Side-chain substitutions in a minibinder against lumazine synthase

A binder at this site must satisfy the exposed backbone of an extended strand while also covering a neighboring helix and loops rich in charged side chains. The target is 6,7-dimethyl-8-ribityllumazine synthase from the Microgenomates group, and the binder is an 80-residue minibinder. All structures and outcomes described here are computed, not measured.

Target sequence: MLKKQTIDASFNTAIVKNKKIAIVKADYYFELNSNLEKACKKTLLQNGISTENIKTFRAPGSWELPLIAQAVAKSGKFDAIVTFGIIVKGDTYHFDMIANECARALMQLSLDYSIPVAIEVLAVNNLKQAQERASRDDKNKGIEGAMAVLKALQILDEIQTH

Starting binder: GLVNYRYLVSPDEDSDEYDATVLVVLDKDRGKATLWQDFPEDDEAYVEEVNAETEEEYQAVIDLGEEIAEEAEEALEEEN

Computed backbone of the complex, before any changes:
Amino acid sequence: MLKKQTIDASFNTAIVKNKKIAIVKADYYFELNSNLEKACKKTLLQNGISTENIKTFRAPGSWELPLIAQAVAKSGKFDAIVTFGIIVKGDTYHFDMIANECARALMQLSLDYSIPVAIEVLAVNNLKQAQERASRDDKNKGIEGAMAVLKALQILDEIQTH
Amino acid sequence: GLVNYRYLVSPDEDSDEYDATVLVVLDKDRGKATLWQDFPEDDEAYVEEVNAETEEEYQAVIDLGEEIAEEAEEALEEEN
Repeated sequence: MLKKQTIDASFNTAIVKNKKIAIVKADYYFELNSNLEKACKKTLLQNGISTENIKTFRAPGSWELPLIAQAVAKSGKFDAIVTFGIIVKGDTYHFDMIANECARALMQLSLDYSIPVAIEVLAVNNLKQAQERASRDDKNKGIEGAMAVLKALQILDEIQTH
Repeated sequence: GLVNYRYLVSPDEDSDEYDATVLVVLDKDRGKATLWQDFPEDDEAYVEEVNAETEEEYQAVIDLGEEIAEEAEEALEEEN
């Protein structure tokens, strides 16, 4: 079955078109994180971000996301960062520690560098929950991550011009 | 300015997931057209961005996106 749709952008695209977006994704759970990234890229393209302004960087796992995201932020080359990782409670004894420390560090980066950092690090009880959030549909959390940084970029621009 | 055409391929109308997604983004203010396609067997989506100036050039990208989506639908129907 084929559905055909015409879709308008959700934002004032003139504000966001020249923004540079970094994606930092974990290699662990590669297929799921790639599904999140694909949905994110699609959403950015739908809202006017050019392919040349989207760059993906890889981290070995969710634990390394803050370090790689910090290097991206320090480069000064990007206006926003979207991070993707998956942490499954059954895979690690230190589930709570990894999830909490990752989220805290990524939030601190956003504040320290004054840029949006979307935290799509999925801390789940089992693999099926991660699969549902990285599914090939309109519920994919990569969409949410892209929308979050685009909304933040628009708001930050509005603040700077008034 | 910015116009999107989205083509969604699924096994049936009740399916929540898509087997293929094709997106055509036309940015006439910048003179660009983007073709994006995502298939479940591929780790990465395929993206191609081209310069375009005329309505015929924009329509050619739309037509290509539709053709890709129709071919994906036909391939899915032959499997089922």

In the starting design, the binder's first strand pairs with the target's N-terminal strand: binder N4, R6, L8 and S10 form backbone hydrogen bonds with target I7, Q5, K3 and M1, respectively. The binder's third strand lies against the target helix bearing K38, K42 and L45. Each variant is made from the best design so far and compared with it.

Changing V to K at position 9 and E to R at position 13 is predicted to make a looser binder. In the first strand, binder K9 gains a backbone hydrogen bond with target M1, while loop residue R13 loses the glutamate's packing against that methionine. Binder L2 also loses contact with target T13, N47 and G48. Added positive charge may suit the lysine-rich target strand poorly, but the two effects cannot be separated.

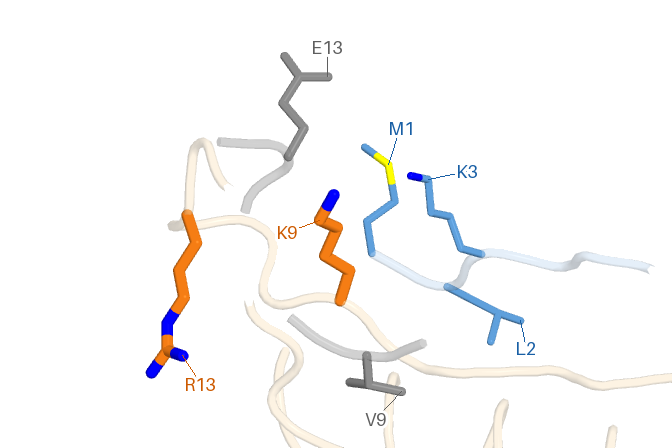
V to K at position 9 and E to R at position 13, with old side chains gray, new ones orange, and target M1, L2 and K3 blue. Here and below, any dashes link polar atoms that lie close in one sampled model; only those that persist from model to model count as bonds in the text.

The computed outcome of Y to F at position 7 is no real change in binding. Either ring on this first-strand position rests against target K4, suggesting that the hydroxyl contributes little. The salt bridge from binder E70 to target K4 disappears without evident cost.

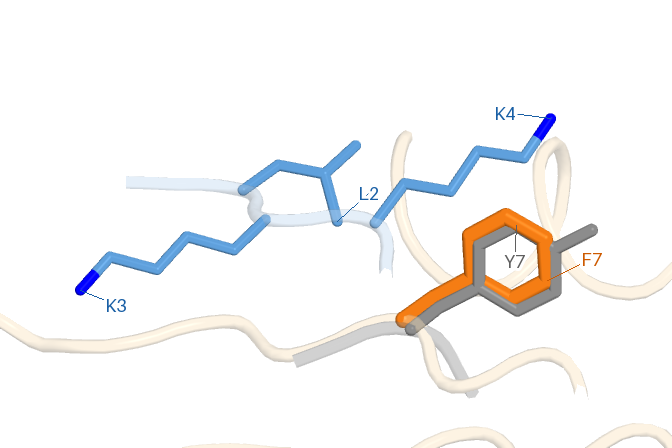
Y to F at position 7, with target L2, K3 and K4.

For P to K at position 11 with D to P at position 38, the prediction is a large loss in affinity. Binder P11, in a loop, only grazes target M1, whereas D38 in the third strand forms salt bridges with target K38 and R136. The variant cannot be placed reliably on the target, so its contacts are unknown. Proline removes the charge and may distort the strand, although the substitution at position 11 could also contribute.

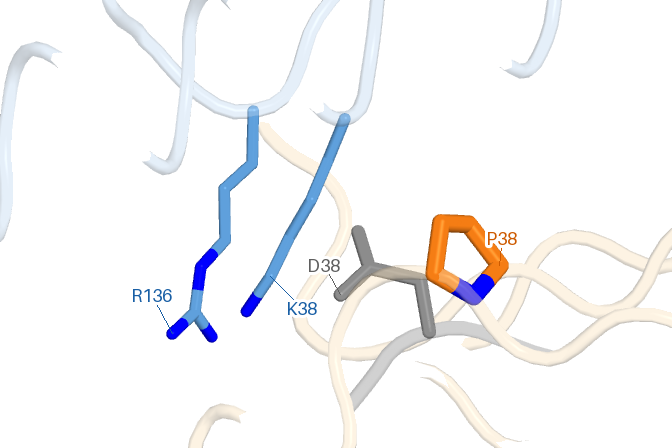
D to P at position 38, with target K38 and R136.

Substituting Y to W at position 7 is expected to leave the binder neither tighter nor looser. The larger ring keeps target K4 and reaches target L2, but binder helix residues E66, A69 and E70 lose contacts with those same residues. The gain and the losses may cancel.

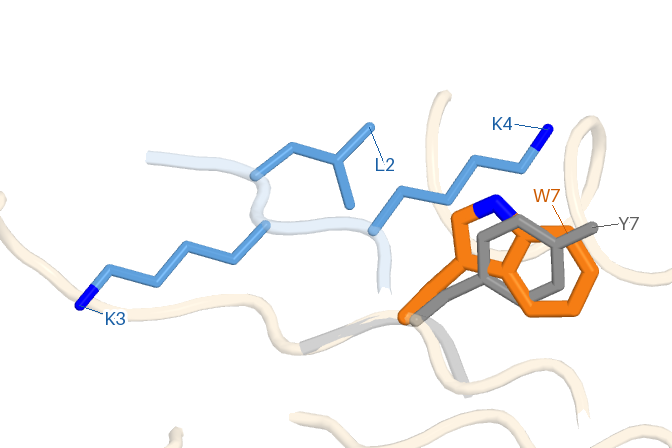
Y to W at position 7, with target L2, K3 and K4.

The modelled outcome of L to N at position 2 is a loss of binding. Early in the first strand, the leucine nestles against target T13, N47 and G48, whereas asparagine only skims this area. A shorter, polar side chain probably fills the space less well and is more costly to remove from water.

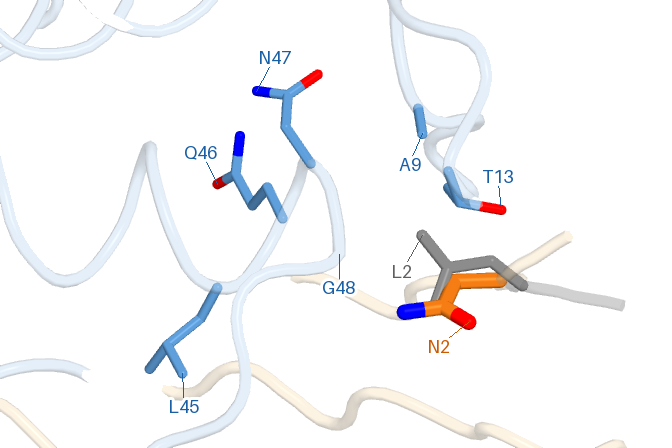
L to N at position 2, with target A9, T13 and L45 through G48.

Combining L to Q at position 2 with L to H at position 23 gives a large predicted loss in affinity. Binder L2 originally covers the patch around target T13, and L23 in the second strand lies against target Q46. With both made polar, no dependable bound arrangement emerges. Lost nonpolar packing is a plausible cause, though neither substitution is isolated.

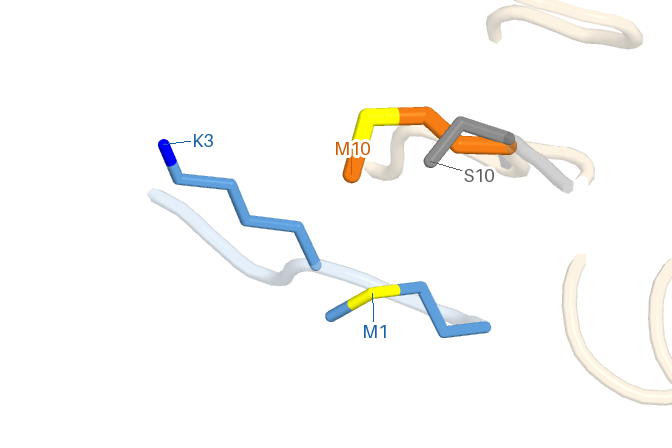
S to M at position 10, with target M1 and K3.

Correction of order: the substitution S to M at position 10 precedes the double substitution at positions 2 and 23, and is likewise made from the starting design. It is predicted to make binding neither tighter nor looser. Methionine keeps the first strand's backbone hydrogen bond with target M1 and adds packing against target K3, while binder E73 loses a hydrogen bond to target M1. The backbone may matter more than the side chain here.

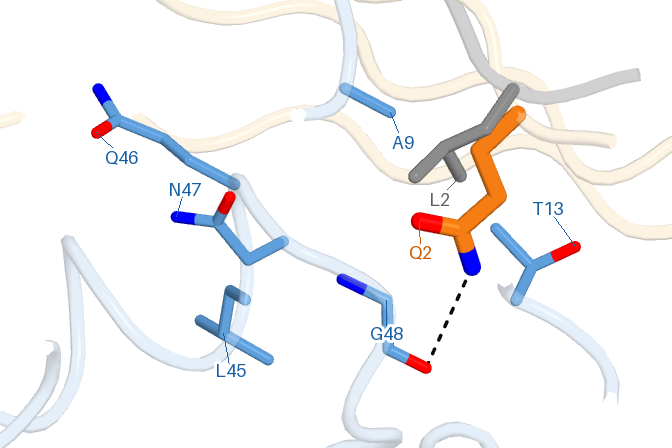
L to Q at position 2, with target A9, T13 and L45 through G48.

The computed outcome of R to E at position 6 is a gain in binding. The first-strand arginine forms a salt bridge with target D138 but sits close to the like charge of target K42. Glutamate gives up that bridge and the packing against target Q5 and I7, keeps the hydrogen bonds to Q5, and pairs with K42. Turning repulsion into attraction probably explains the gain. This variant becomes the best design so far.

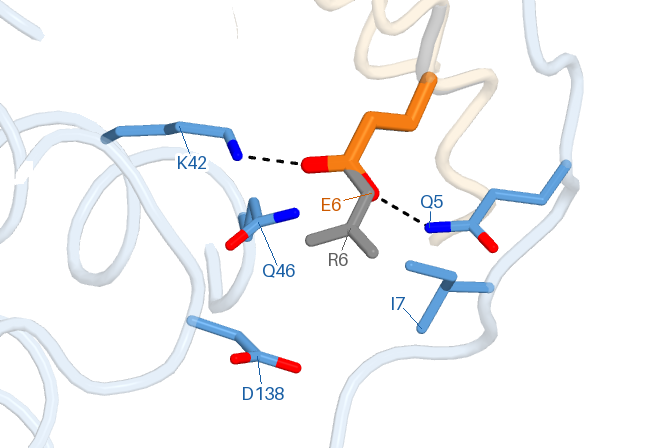
R to E at position 6, with target Q5, I7, K42, Q46 and D138.

For L to I at position 2 with Y to W at position 7, the prediction is no real difference in affinity. Isoleucine retains packing with target A9, T13 and G48, though not N47. Tryptophan again reaches target L2 as contacts from the binder helix drop away. Another branched hydrocarbon thus seems acceptable at position 2.

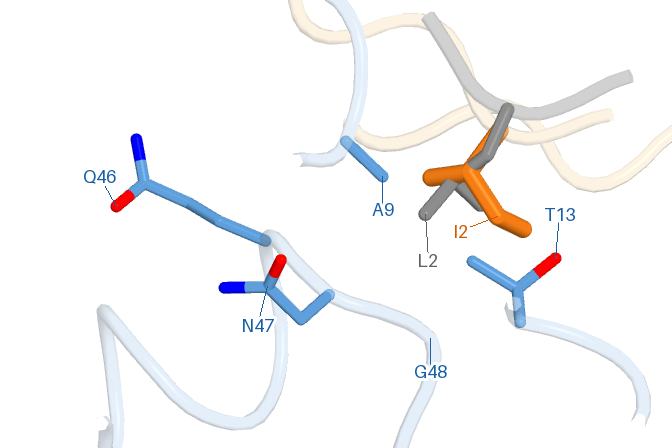
L to I at position 2, with target A9, T13 and Q46 through G48.

On its own in the design carrying E6, Y to W at position 7 is expected to make the binder neither tighter nor looser. The indole touches target L2 as well as K4, and binder E66, A69 and E70 lose contacts as before. The exchange appears independent of the neighboring charge at position 6.

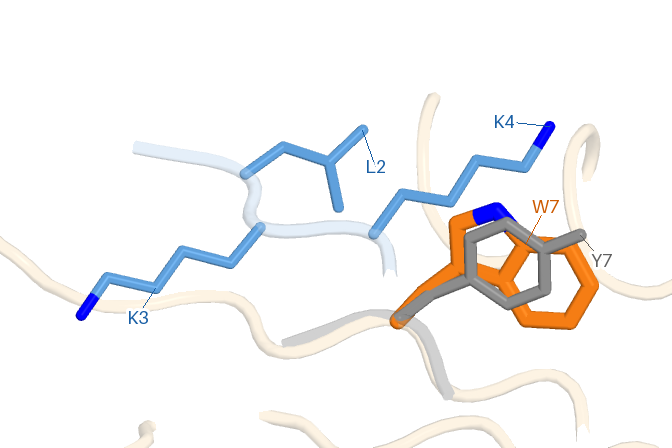
Y to W at position 7, beside target L2, K3 and K4.

The modelled outcome of E to P at position 13 with E to L at position 73 is no real change in binding. The loop proline largely loses contact with target M1. In the binder helix, L73 still lies against M1 but gives up packing with target L2 and the glutamate's hydrogen bonds to the backbone of both. These interactions at the chain's tip appear dispensable.

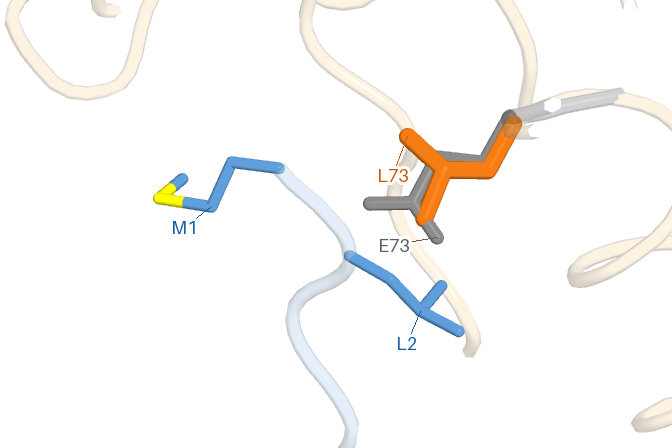
E to L at position 73, with target M1 and L2.

For D to T at position 16 with Y to P at position 18, the prediction is a loss in affinity. Both lie in a binder loop, where position 16 has only marginal contact before or after. Binder Y18 hydrogen-bonds through its backbone to target R136 and leans on target D137, and proline keeps neither interaction. Its restricted backbone and missing amide hydrogen offer a likely explanation, although it is not tested alone.

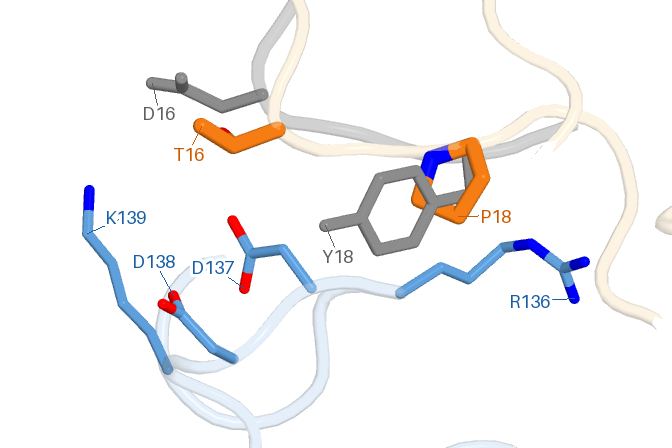
Y to P at position 18 and D to T at position 16, with target R136 through K139.

Changing L to Q at position 2 and L to P at position 8 is predicted to make a looser binder. Glutamine trades the leucine's packing for hydrogen bonds to the backbone of target L45 and Q46. Proline loses the strand-pairing hydrogen bond with target K3. Either change could account for the result, since one removes nonpolar contact and the other interrupts the shared sheet.

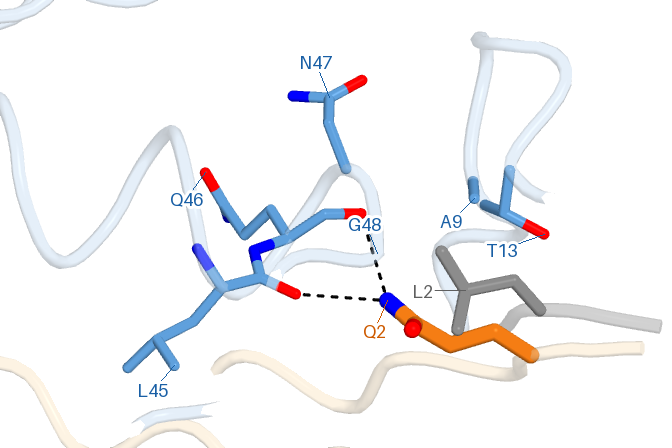
L to Q at position 2, beside target A9, T13 and L45 through G48.

The computed outcome of K to R at position 32 is no real change in binding. In the best design so far, this third-strand lysine only brushes target S50 and E52. Arginine forms a salt bridge with E52, but competition from water may leave such a pair worth little.

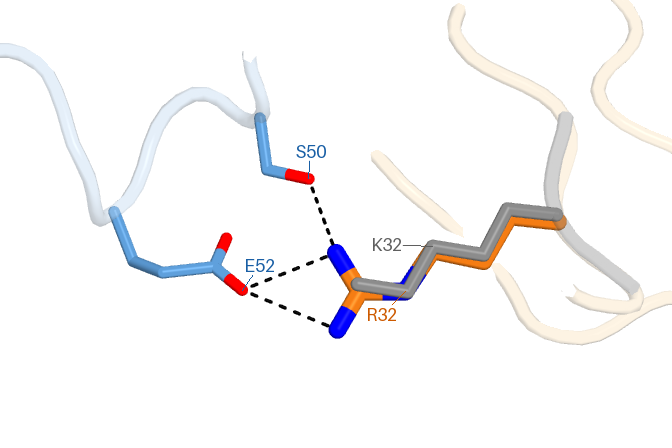
K to R at position 32, with target S50 and E52.

For L to E at position 64, affinity is expected to stay about the same. Neither side chain at this position in the binder helix makes lasting contact with the target, which is consistent with the result.

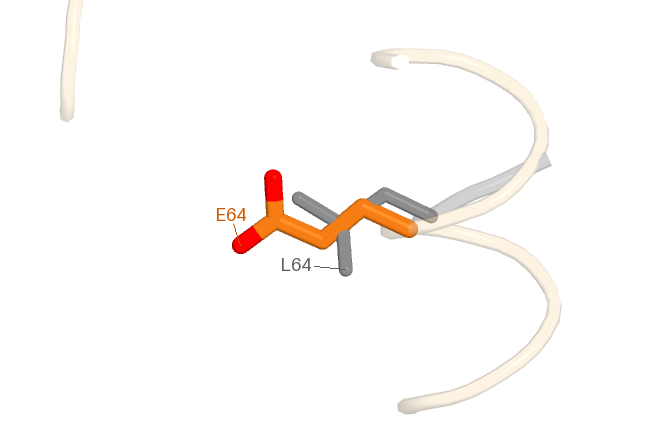
L to E at position 64, with no target residue near enough to be drawn.

Substituting W to F at position 36 is predicted to make a tighter binder. The third-strand tryptophan lies across target K38, K41, K42 and L45, and phenylalanine keeps K42 and L45. Meanwhile, binder F39 gains a backbone hydrogen bond to target K38, and binder V47 reaches target K41 and L45. The smaller ring may let the sheet settle closer to the target helix. F36 is carried forward with E6.

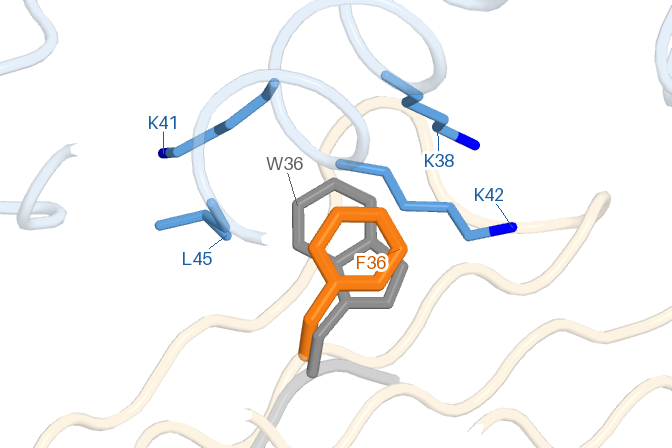
W to F at position 36, with target K38, K41, K42 and L45.

The modelled outcome of L to R at position 8 with P to A at position 40 is a gain in binding. Arginine preserves the backbone pairing with target K3 and, despite lying near target K42, forms a salt bridge with target D138, the former partner of binder R6. In a loop, A40 contacts target R136 as the proline did. The new charge pair may help, as may a less constrained loop, but neither is isolated. Both substitutions are kept.

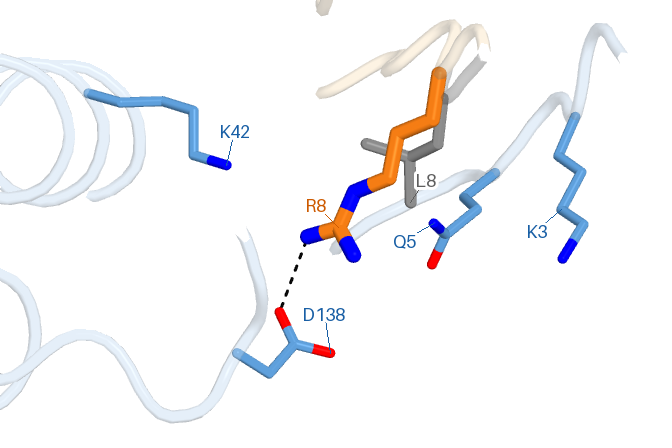
L to R at position 8, with target K3, Q5, K42 and D138.

For E to D at position 13 with R to K at position 30, the prediction is no real difference in affinity. Both loop substitutions conserve charge. Binder D13 still touches target M1 but loses a backbone hydrogen bond to target K3, while binder K30 stays against target K17 and gains a hydrogen bond to its backbone. Neither is kept.

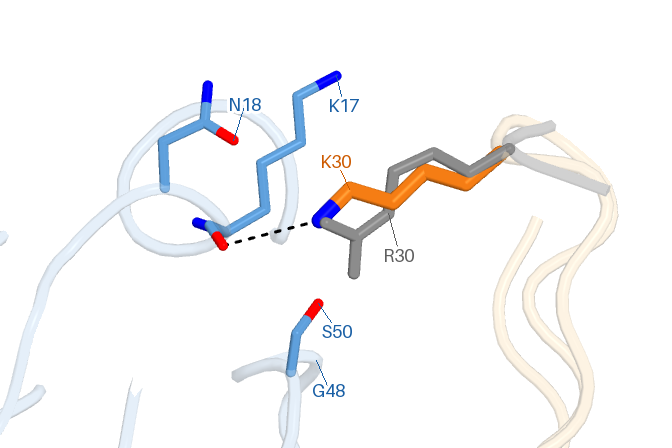
R to K at position 30, with target K17, N18, G48 and S50.

The best design overall carries R to E at position 6, L to R at position 8, W to F at position 36 and P to A at position 40. It is predicted to bind far better than the starting design, and its interface is modelled with confidence.

Final binder: GLVNYEYRVSPDEDSDEYDATVLVVLDKDRGKATLFQDFAEDDEAYVEEVNAETEEEYQAVIDLGEEIAEEAEEALEEEN

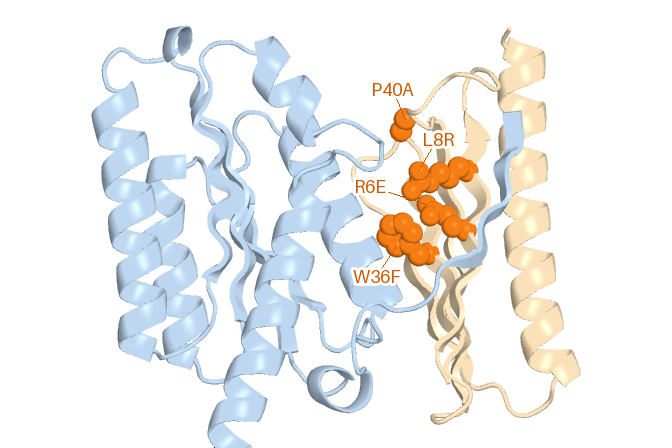
The whole final complex, with the target pale blue, the binder pale orange and the side chains that differ from the start as orange spheres.

The predictions favor a binder that pairs its backbone with the target's N-terminal strand through positions 4, 6, 8 and 10, and that places each charge to suit its local partner. They favor glutamate at position 6 facing target K42, and arginine at position 8 facing target D138, the latter tested only alongside alanine at position 40. Position 2 is best served by a branched nonpolar side chain, and position 36 by phenylalanine rather than tryptophan against the target helix. The favored design also retains binder L23 against target Q46, binder Y18 against target R136, and binder D38 paired with target K38 and R136. Position 7 accepts tyrosine, phenylalanine or tryptophan.

The predictions disfavor polar residues at position 2. On the less direct evidence of paired substitutions, they also disfavor proline at positions 8, 18 and 38, where the backbone hydrogen-bonds to the target, histidine at position 23, and positive charge added at positions 9 and 13 together.